Mutating a minibinder against a Vibrio ankyrin repeat protein

The target is an ankyrin repeat domain-containing protein from Vibrio, possibly just one domain of it.

Target sequence: MKELIEKCQKDKGSVTLFNLFFNPIKNLDNQESDQFIDMINNSKIVNVLDSIDNNILHYALMINSPLSSSIAKRFPNLISQKNKLGQLPCHFGAFHNNLDLTKFSPIRGSLCDHRGFTPLHIAAELGNQNHLKSMAESIEERNVFNAFALHWALKNDEKNSIKRVNKLFFSKALLQTANSVQMKTKNAIGMTPKDWMETTCSANEIDFIMFK

Starting binder sequence: MKYDKEKYEKIIEKAKEVLKENKGKIDSNTRKAFFLVLYDEIYYGYENGELDADELSEFFFELQKERVKHEK

Predicted complex (target, then binder):
Amino acid sequence: MKELIEKCQKDKGSVTLFNLFFNPIKNLDNQESDQFIDMINNSKIVNVLDSIDNNILHYALMINSPLSSSIAKRFPNLISQKNKLGQLPCHFGAFHNNLDLTKFSPIRGSLCDHRGFTPLHIAAELGNQNHLKSMAESIEERNVFNAFALHWALKNDEKNSIKRVNKLFFSKALLQTANSVQMKTKNAIGMTPKDWMETTCSANEIDFIMFK
Amino acid sequence: MKYDKEKYEKIIEKAKEVLKENKGKIDSNTRKAFFLVLYDEIYYGYENGELDADELSEFFFELQKERVKHEK
Repeated sequence: MKELIEKCQKDKGSVTLFNLFFNPIKNLDNQESDQFIDMINNSKIVNVLDSIDNNILHYALMINSPLSSSIAKRFPNLISQKNKLGQLPCHFGAFHNNLDLTKFSPIRGSLCDHRGFTPLHIAAELGNQNHLKSMAESIEERNVFNAFALHWALKNDEKNSIKRVNKLFFSKALLQTANSVQMKTKNAIGMTPKDWMETTCSANEIDFIMFK
Repeated sequence: MKYDKEKYEKIIEKAKEVLKENKGKIDSNTRKAFFLVLYDEIYYGYENGELDADELSEFFFELQKERVKHEK
């Protein structure tokens, strides 16, 4: 534990920050977790940024750390810090379907990164259905490609059968919430979400998405 | 142009060590998020003039090869 913190003080690289949160914190009890958070506070690691300004909460959420909530509660200013690409820690939290992203999202301000991507775009790409309701404010956001999250949801080129099914369920749920005009809205290359659905999904999958 | 290819070589080599040491322990979505950070660091190096286009392409190709090793 102390050795990893000392290494992080010496070497602020993305790999060192990944190791800080991945290996030692997977198996901590509540008392050990509190001690680790105190060590982070006392060692100035709370101020550590990688080469593109990812903070420790970006990394905790990237690895789906059980300490992410404690870090956010103890160091709430990290929640609203964007890296050099405009990404919030909750962009990385969106990779993990088990999180409540409302606990890691700023109260005010846009959830768009510098390229217009929101955590909802990431959830749509991955089929992480638990983020649909919590990130619904972003349903109408269009990224630099003029694309809604719905474009990403309905572009289902996933080869893994479980992940493919997850995107089908996400797409079905998203269509029940999104403005119906989105299905006909062209992105920067002239593709609508409908066009992507028709080119990437089977007829049975389309029937599931559209009617069930 | 502030050339610094060695910085990015070290980032990639350390990333390979972490992935090797934790083989089978890193779930798919955590791995995707980690590679996103690595791609972003390399791309930012290119945008800042620390890498040229050939080096960007070389490192992206190296990261793609590494990513394939960990897909099951």

Every structure and outcome here comes from calculation, and no affinity has been measured.

1. What happens when the starting binder receives I26Y and D40Y?

Prediction: Binding is reduced. Originally, the binder's loop residue Ile26 rests against target Phe22, and Asp40 in helix 2 against target Leu85. The mutant cannot be placed reliably on the target. Either tyrosine may be too bulky, but their effects cannot be separated.

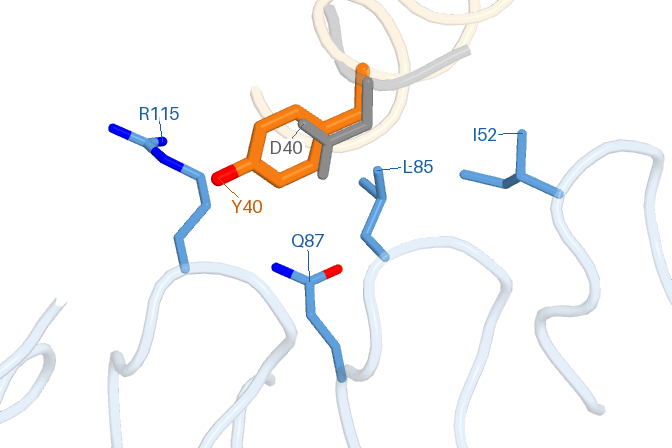
D40Y near target Ile52, Leu85, Gln87 and Arg115, with the old side chain gray, the new one orange and target residues blue. Here and below, any dashes link polar atoms that lie close in one sampled model; the text counts only contacts that most of the models share.

2. How does Q64R, in binder helix 3, affect the design?

Prediction: The calculation favors it, and this design becomes the running best. Neither glutamine nor arginine touches the target consistently, so the contacts do not explain the gain.

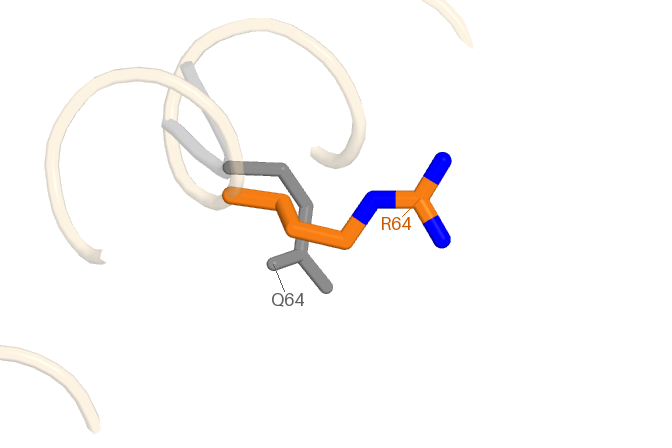
Q64R, with no target residue near enough to draw.

3. What do K14L and N29M do to the running best?

Prediction: Binding is much weaker, and no dependable complex emerges. In binder helix 1, Lys14 forms a salt bridge with target Asp11 and touches Val15. In helix 2, Asn29 lies against target Phe95 and hydrogen-bonds to its backbone. Neither hydrophobic replacement can supply those polar interactions, though which loss matters is unresolved.

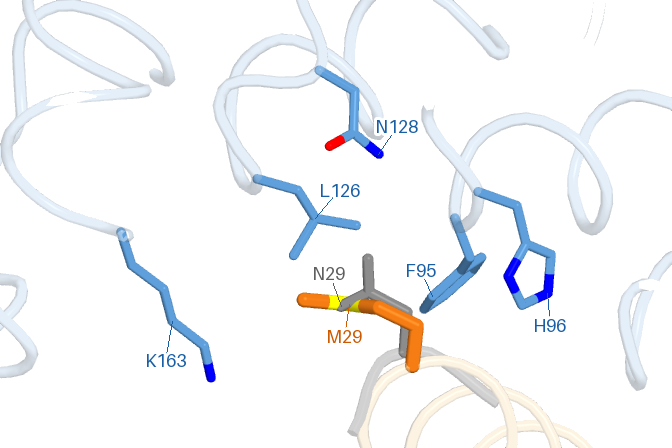
N29M near target Phe95, His96, Leu126, Asn128 and Lys163.

4. How does the binder fare with N22L and V37I?

Prediction: It is expected to bind far worse, with its position on the target uncertain. Asn22 in binder helix 1 meets target Phe22, while Val37 in helix 2 sits against target Met62 and Phe92. More hydrocarbon might seem suitable for such neighbors, but shape may matter more at one or both sites.

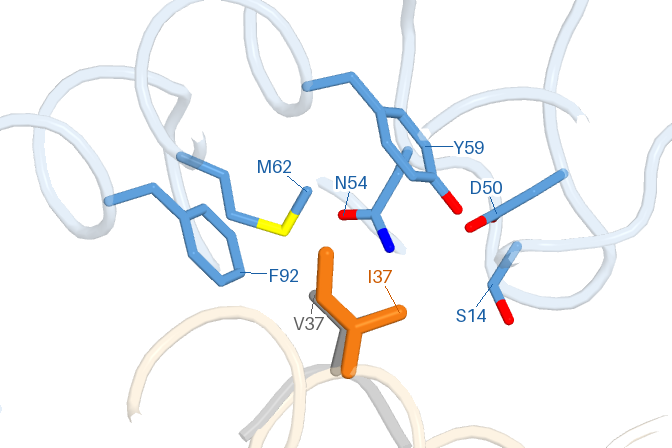
V37I near target Tyr59, Met62 and Phe92.

5. What is the effect of A33V in binder helix 2?

Prediction: The effect is negative. Ala33 touches target Met62 and Phe95, and valine adds Phe92. Binder Val18 also gains target Asn19, but binder Phe34 loses Met62. Valine branches close to the backbone, which suits helices poorly and may disturb the neighboring packing.

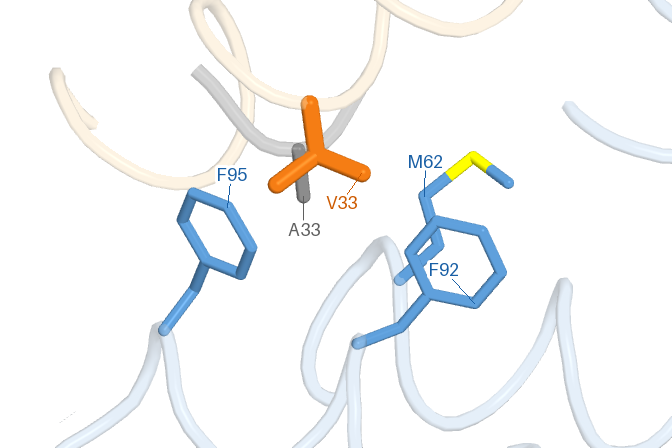
A33V beside target Met62, Phe92 and Phe95.

6. What follows from I26N in the binder's loop?

Prediction: Binding is sharply reduced, and the model settles on no trustworthy arrangement. In the running best, Ile26 contacts both Phe18 and Phe22 of the target. Polar asparagine is probably a poor cover for those rings. As the only mutation, it marks position 26 as sensitive.

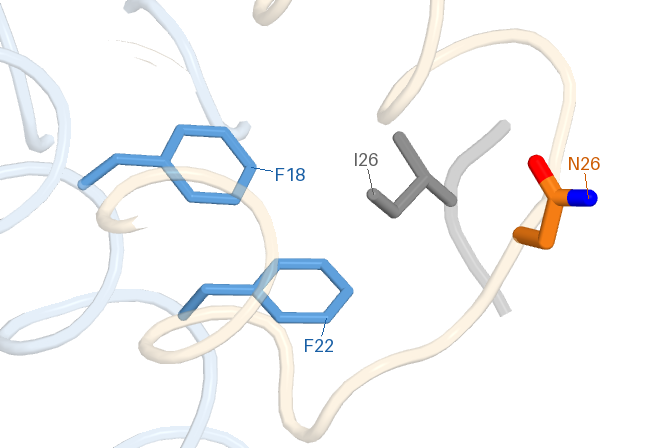
I26N overlaid on the earlier design's pose, beside target Phe18 and Phe22.

7. How does the calculation treat K14V with N29V?

Prediction: The pair is strongly disfavored, and the binding geometry becomes uncertain. As in design 3, the binder gives up the side chains that form a salt bridge with target Asp11 and hydrogen-bond to target Phe95. Smaller hydrophobic replacements do not rescue this combination.

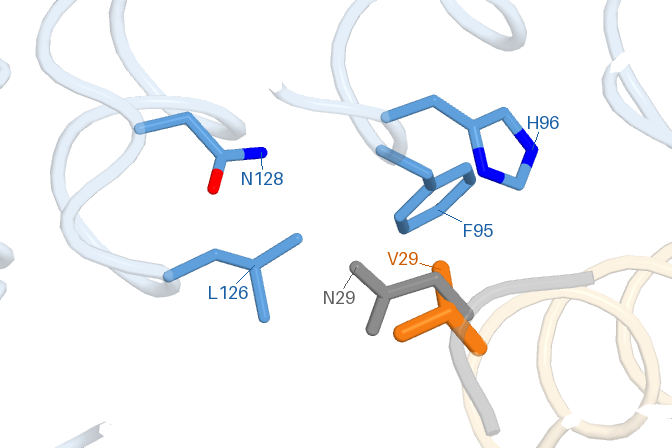
N29V near target Phe95, His96, Leu126 and Asn128.

8. What results from combining K14W and Y44N?

Prediction: This design should bind much worse, and it has no reliable docked structure. Tryptophan puts a large ring where binder Lys14 meets target Asp11 and Val15. Asparagine removes the helix 2 ring that lies against target Ile52 and Lys84. Crowding at the first site or lost packing at the second could be responsible.

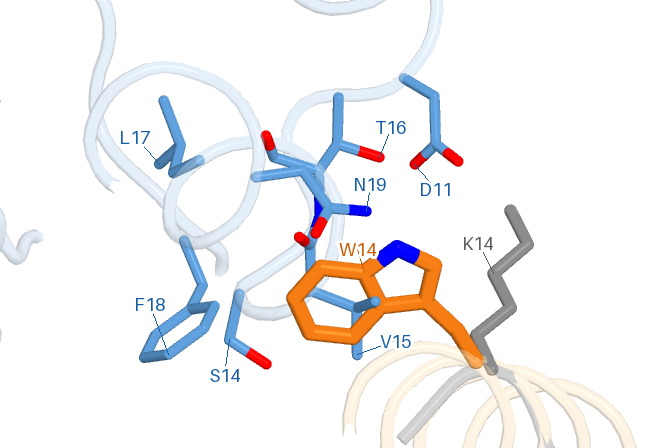
K14W overlaid on the earlier design's pose, near target Asp11, Ser14, Val15 and Phe18.

9. Does K7N, in binder helix 1, change anything?

Prediction: Binding is weaker. Neither residue keeps a stable contact with the target, so the interface offers no direct explanation. Asparagine's low preference for helices is one possibility.

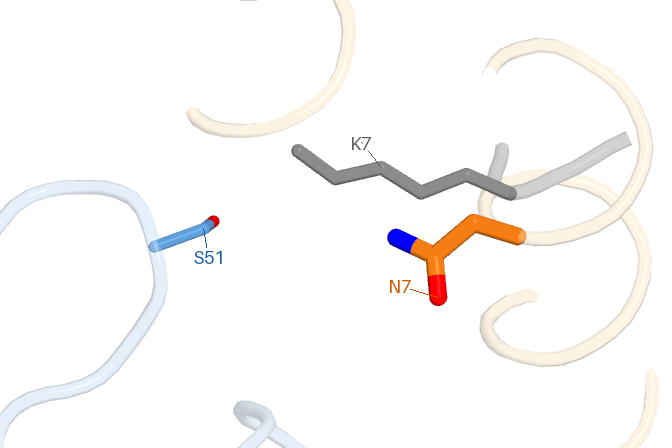
K7N with target Ser51.

10. What happens when T30A and V37A shorten two side chains in binder helix 2?

Prediction: The calculation disfavors the change. Thr30 touches target Phe18 and Ile63, whereas alanine reaches only Ile63. Ala37 still meets target Met62 and Phe92, with less side chain to offer. Looser packing is a plausible cause, at either position or both.

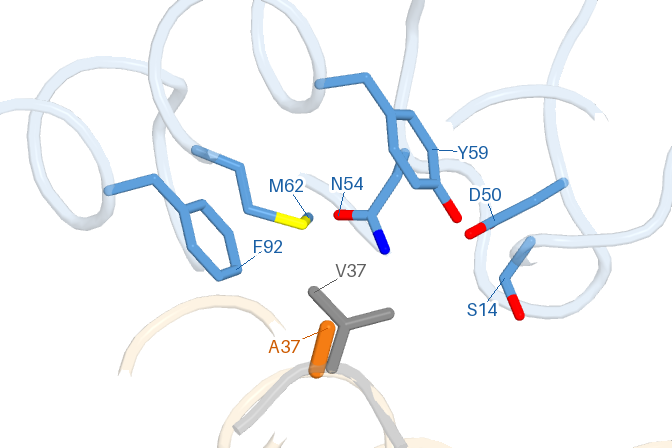
V37A near target Tyr59, Met62 and Phe92.

11. What does S28R do near the start of binder helix 2?

Prediction: Binding is essentially unchanged, and design 2 remains the running best. Serine's hydrogen bond to target Lys163 gives way to a salt bridge between arginine and target Glu158. The two polar interactions seem to be worth about the same.

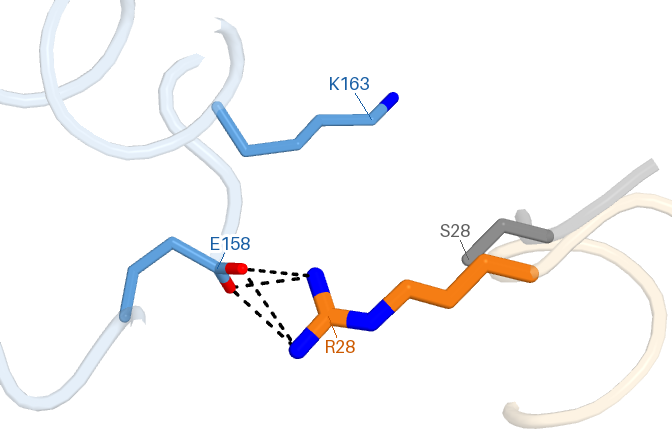
S28R beside target Glu158 and Lys163.

12. How do K14E and K32L fare together?

Prediction: Binding is improved, making this the running best. Binder Leu32 keeps the helix 2 contact with target Phe95 while removing a positive charge near target Lys163. Binder Glu14 still touches target Val15, but faces Asp11 with a like charge in place of the salt bridge. Binder Ala33 also loses target Met62. Relief of repulsion at position 32 may outweigh these costs, although neither mutation is tested alone. The salt bridge is evidently dispensable in this design.

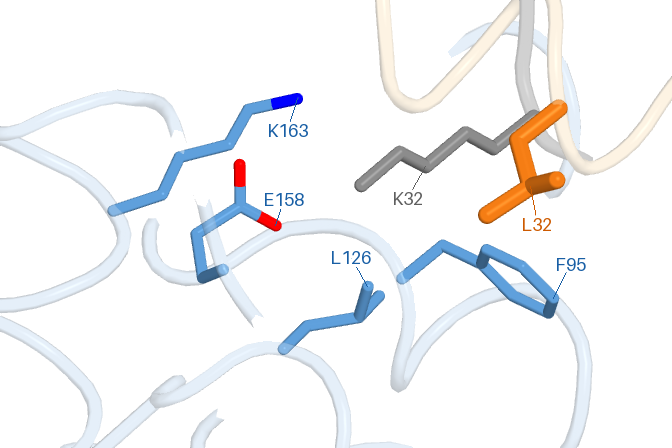
K32L near target Phe95, Leu126, Glu158 and Lys163.

13. What is the outcome of D40R and E41D in binder helix 2?

Prediction: The effect is strongly negative. Arg40 keeps target Leu85, adds Ile52 and hydrogen-bonds to Gln87. The shorter Asp41 retains hydrogen bonds to target Ser14 and Ser51 and avoids Asp50's like charge, but loses Ile52. Elsewhere, binder Glu14 gains a salt bridge with target Lys7, and binder Phe34 trades target Met62 for Val15. Binder Val18 loses target Val15, and binder Ile26 loses target Phe18. These scattered changes suggest a shift that spoils the hydrophobic fit despite the new polar bonds.

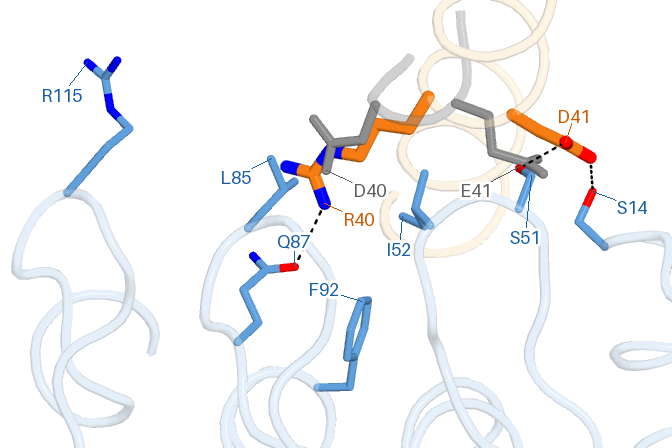
E41D and D40R near target Ser14, Ser51, Ile52, Leu85 and Gln87.

14. What comes of pairing E14M with A33F?

Prediction: Binding is far weaker, and the complex cannot be modelled with confidence. Methionine removes the binder's negative charge beside target Asp11, while phenylalanine replaces the small alanine touching target Phe95. The rigid ring may not fit. However, every hydrophobic replacement at position 14 has accompanied a large predicted loss, always with a second mutation, so the cause stays open.

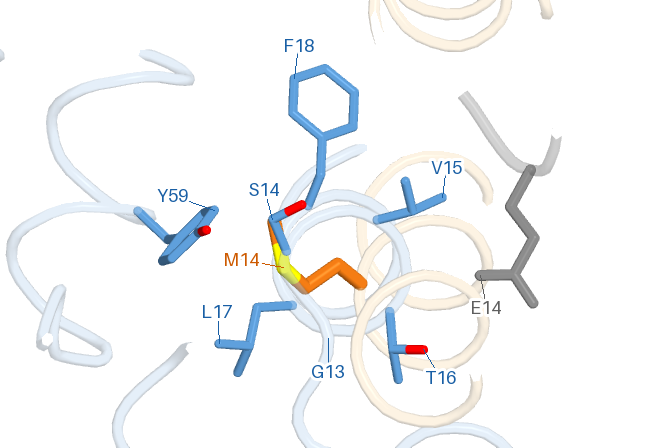
E14M overlaid on the earlier design's pose, near target Ser14, Val15 and Phe18.

15. How does the binder respond to D27P and A33L?

Prediction: Binding is stronger, and this design takes over as the running best. Binder Leu33 spans target Met62, Phe92 and Phe95, where alanine reaches only Phe95. Binder Thr30 now also touches Met62 and hydrogen-bonds to its backbone. In the loop, Asp27 grazes target His96, whereas Pro27 grazes target Phe22 and may add stiffness. Valine at 33 reached the same three residues in design 5 yet was disfavored, so leucine's shape may help, though proline could account for some or all of the gain.

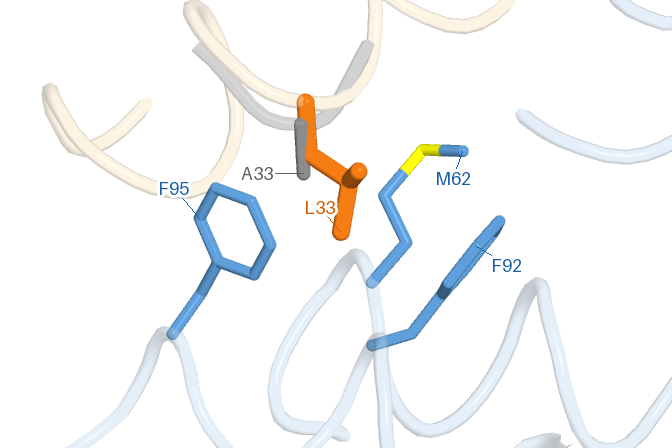
A33L beside target Met62, Phe92 and Phe95.

16. What does S28K do to the running best?

Prediction: Binding is greatly reduced. Binder Ser28 now only brushes target Lys163, and lysine finds no lasting partner. Next door, binder Asn29 stops packing against target Phe95. Positive charge alone is an incomplete explanation, since arginine was tolerated in design 11. That arginine, in an earlier background, had target Glu158 to pair with.

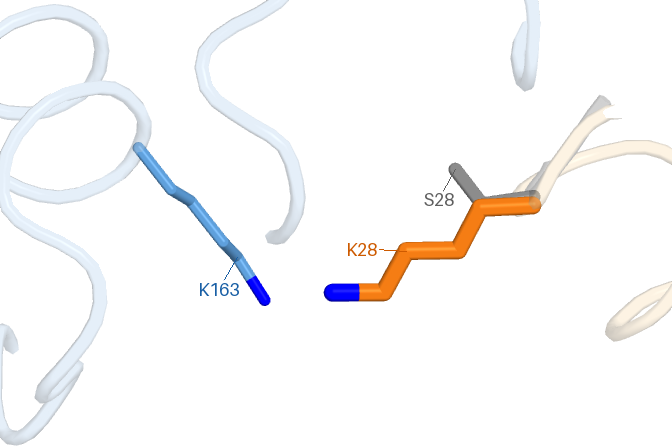
S28K with target Lys163.

17. What is the effect of N29P in binder helix 2?

Prediction: The calculation strongly disfavors it and finds no convincing bound position. Proline cannot donate asparagine's hydrogen bond to the backbone of target Phe95, and it constrains the binder's own backbone. Methionine and valine here also accompanied large losses, so the missing bond is a plausible common cause.

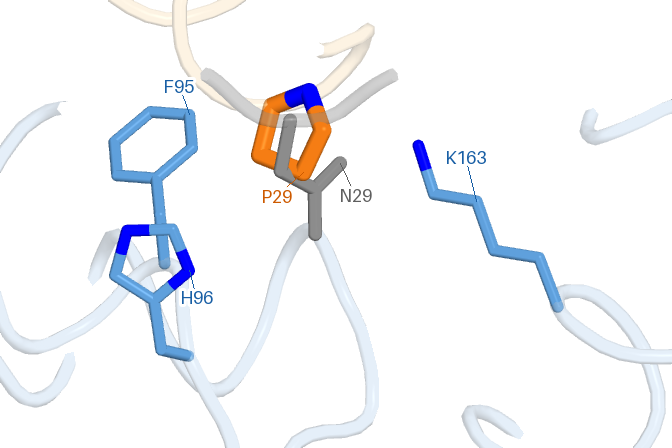
N29P near target Phe95, His96 and Lys163.

18. How do L32F and Y44F compare with the running best?

Prediction: This design is expected to bind worse. Binder Phe32 touches target Phe95, as leucine does. Binder Phe44 keeps target Ile52 and Lys84 and adds Leu85, but lacks the hydroxyl for tyrosine's hydrogen bond to the Lys84 backbone. Binder Thr30 and Phe34 both lose their packing against target Met62. Either the lost bond or the altered packing could explain the decline.

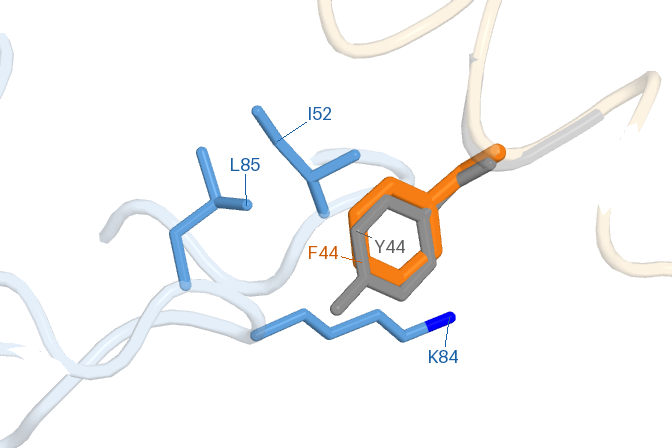
Y44F beside target Ile52, Lys84 and Leu85.

The best overall is design 15, which carries K14E, D27P, K32L, A33L and Q64R. Its interface is modelled with confidence, and it is predicted to bind far better than the starting binder.

Final binder sequence: MKYDKEKYEKIIEEAKEVLKENKGKIPSNTRLLFFLVLYDEIYYGYENGELDADELSEFFFELRKERVKHEK

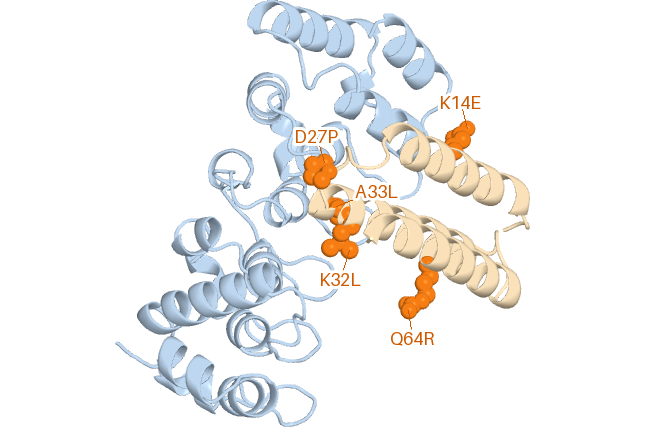
The final complex, with the target pale blue, the binder pale orange and side chains that differ from the start as orange spheres.

The predictions favor a closely fitted hydrophobic face on binder helix 2. Leu33, Phe34 and Val37 meet target Met62, with Leu33 and Val37 also reaching Phe92, while Leu32, Leu33 and Leu36 lie against target Phe95. Binder Val18, Ile26, Thr30 and Phe34 surround target Phe18. Position 26, which joins Asn22 against target Phe22, appears to need an aliphatic side chain such as isoleucine.

Around this core, the favored design keeps hydrogen-bonding side chains. Binder Asn29, Thr30 and Tyr44 bond to the target backbone at Phe95, Met62 and Lys84, respectively, and binder Glu41 reaches target Ser14 and Ser51. Outside the interface, the calculation prefers Arg64 and Lys7, for reasons the contacts do not reveal.

Single mutations argue against asparagine at binder position 26, lysine at 28, proline at 29 and valine at 33. Paired mutations suggest, less firmly, avoiding positive charge at 32, hydrophobic residues at 14, new aromatic rings at 26, 32, 33 or 40, and changes of size at 37 or 41. Across these designs, the predictions appear to reward preserving the fit around target Phe18, Met62 and Phe95 more than simply adding contacts.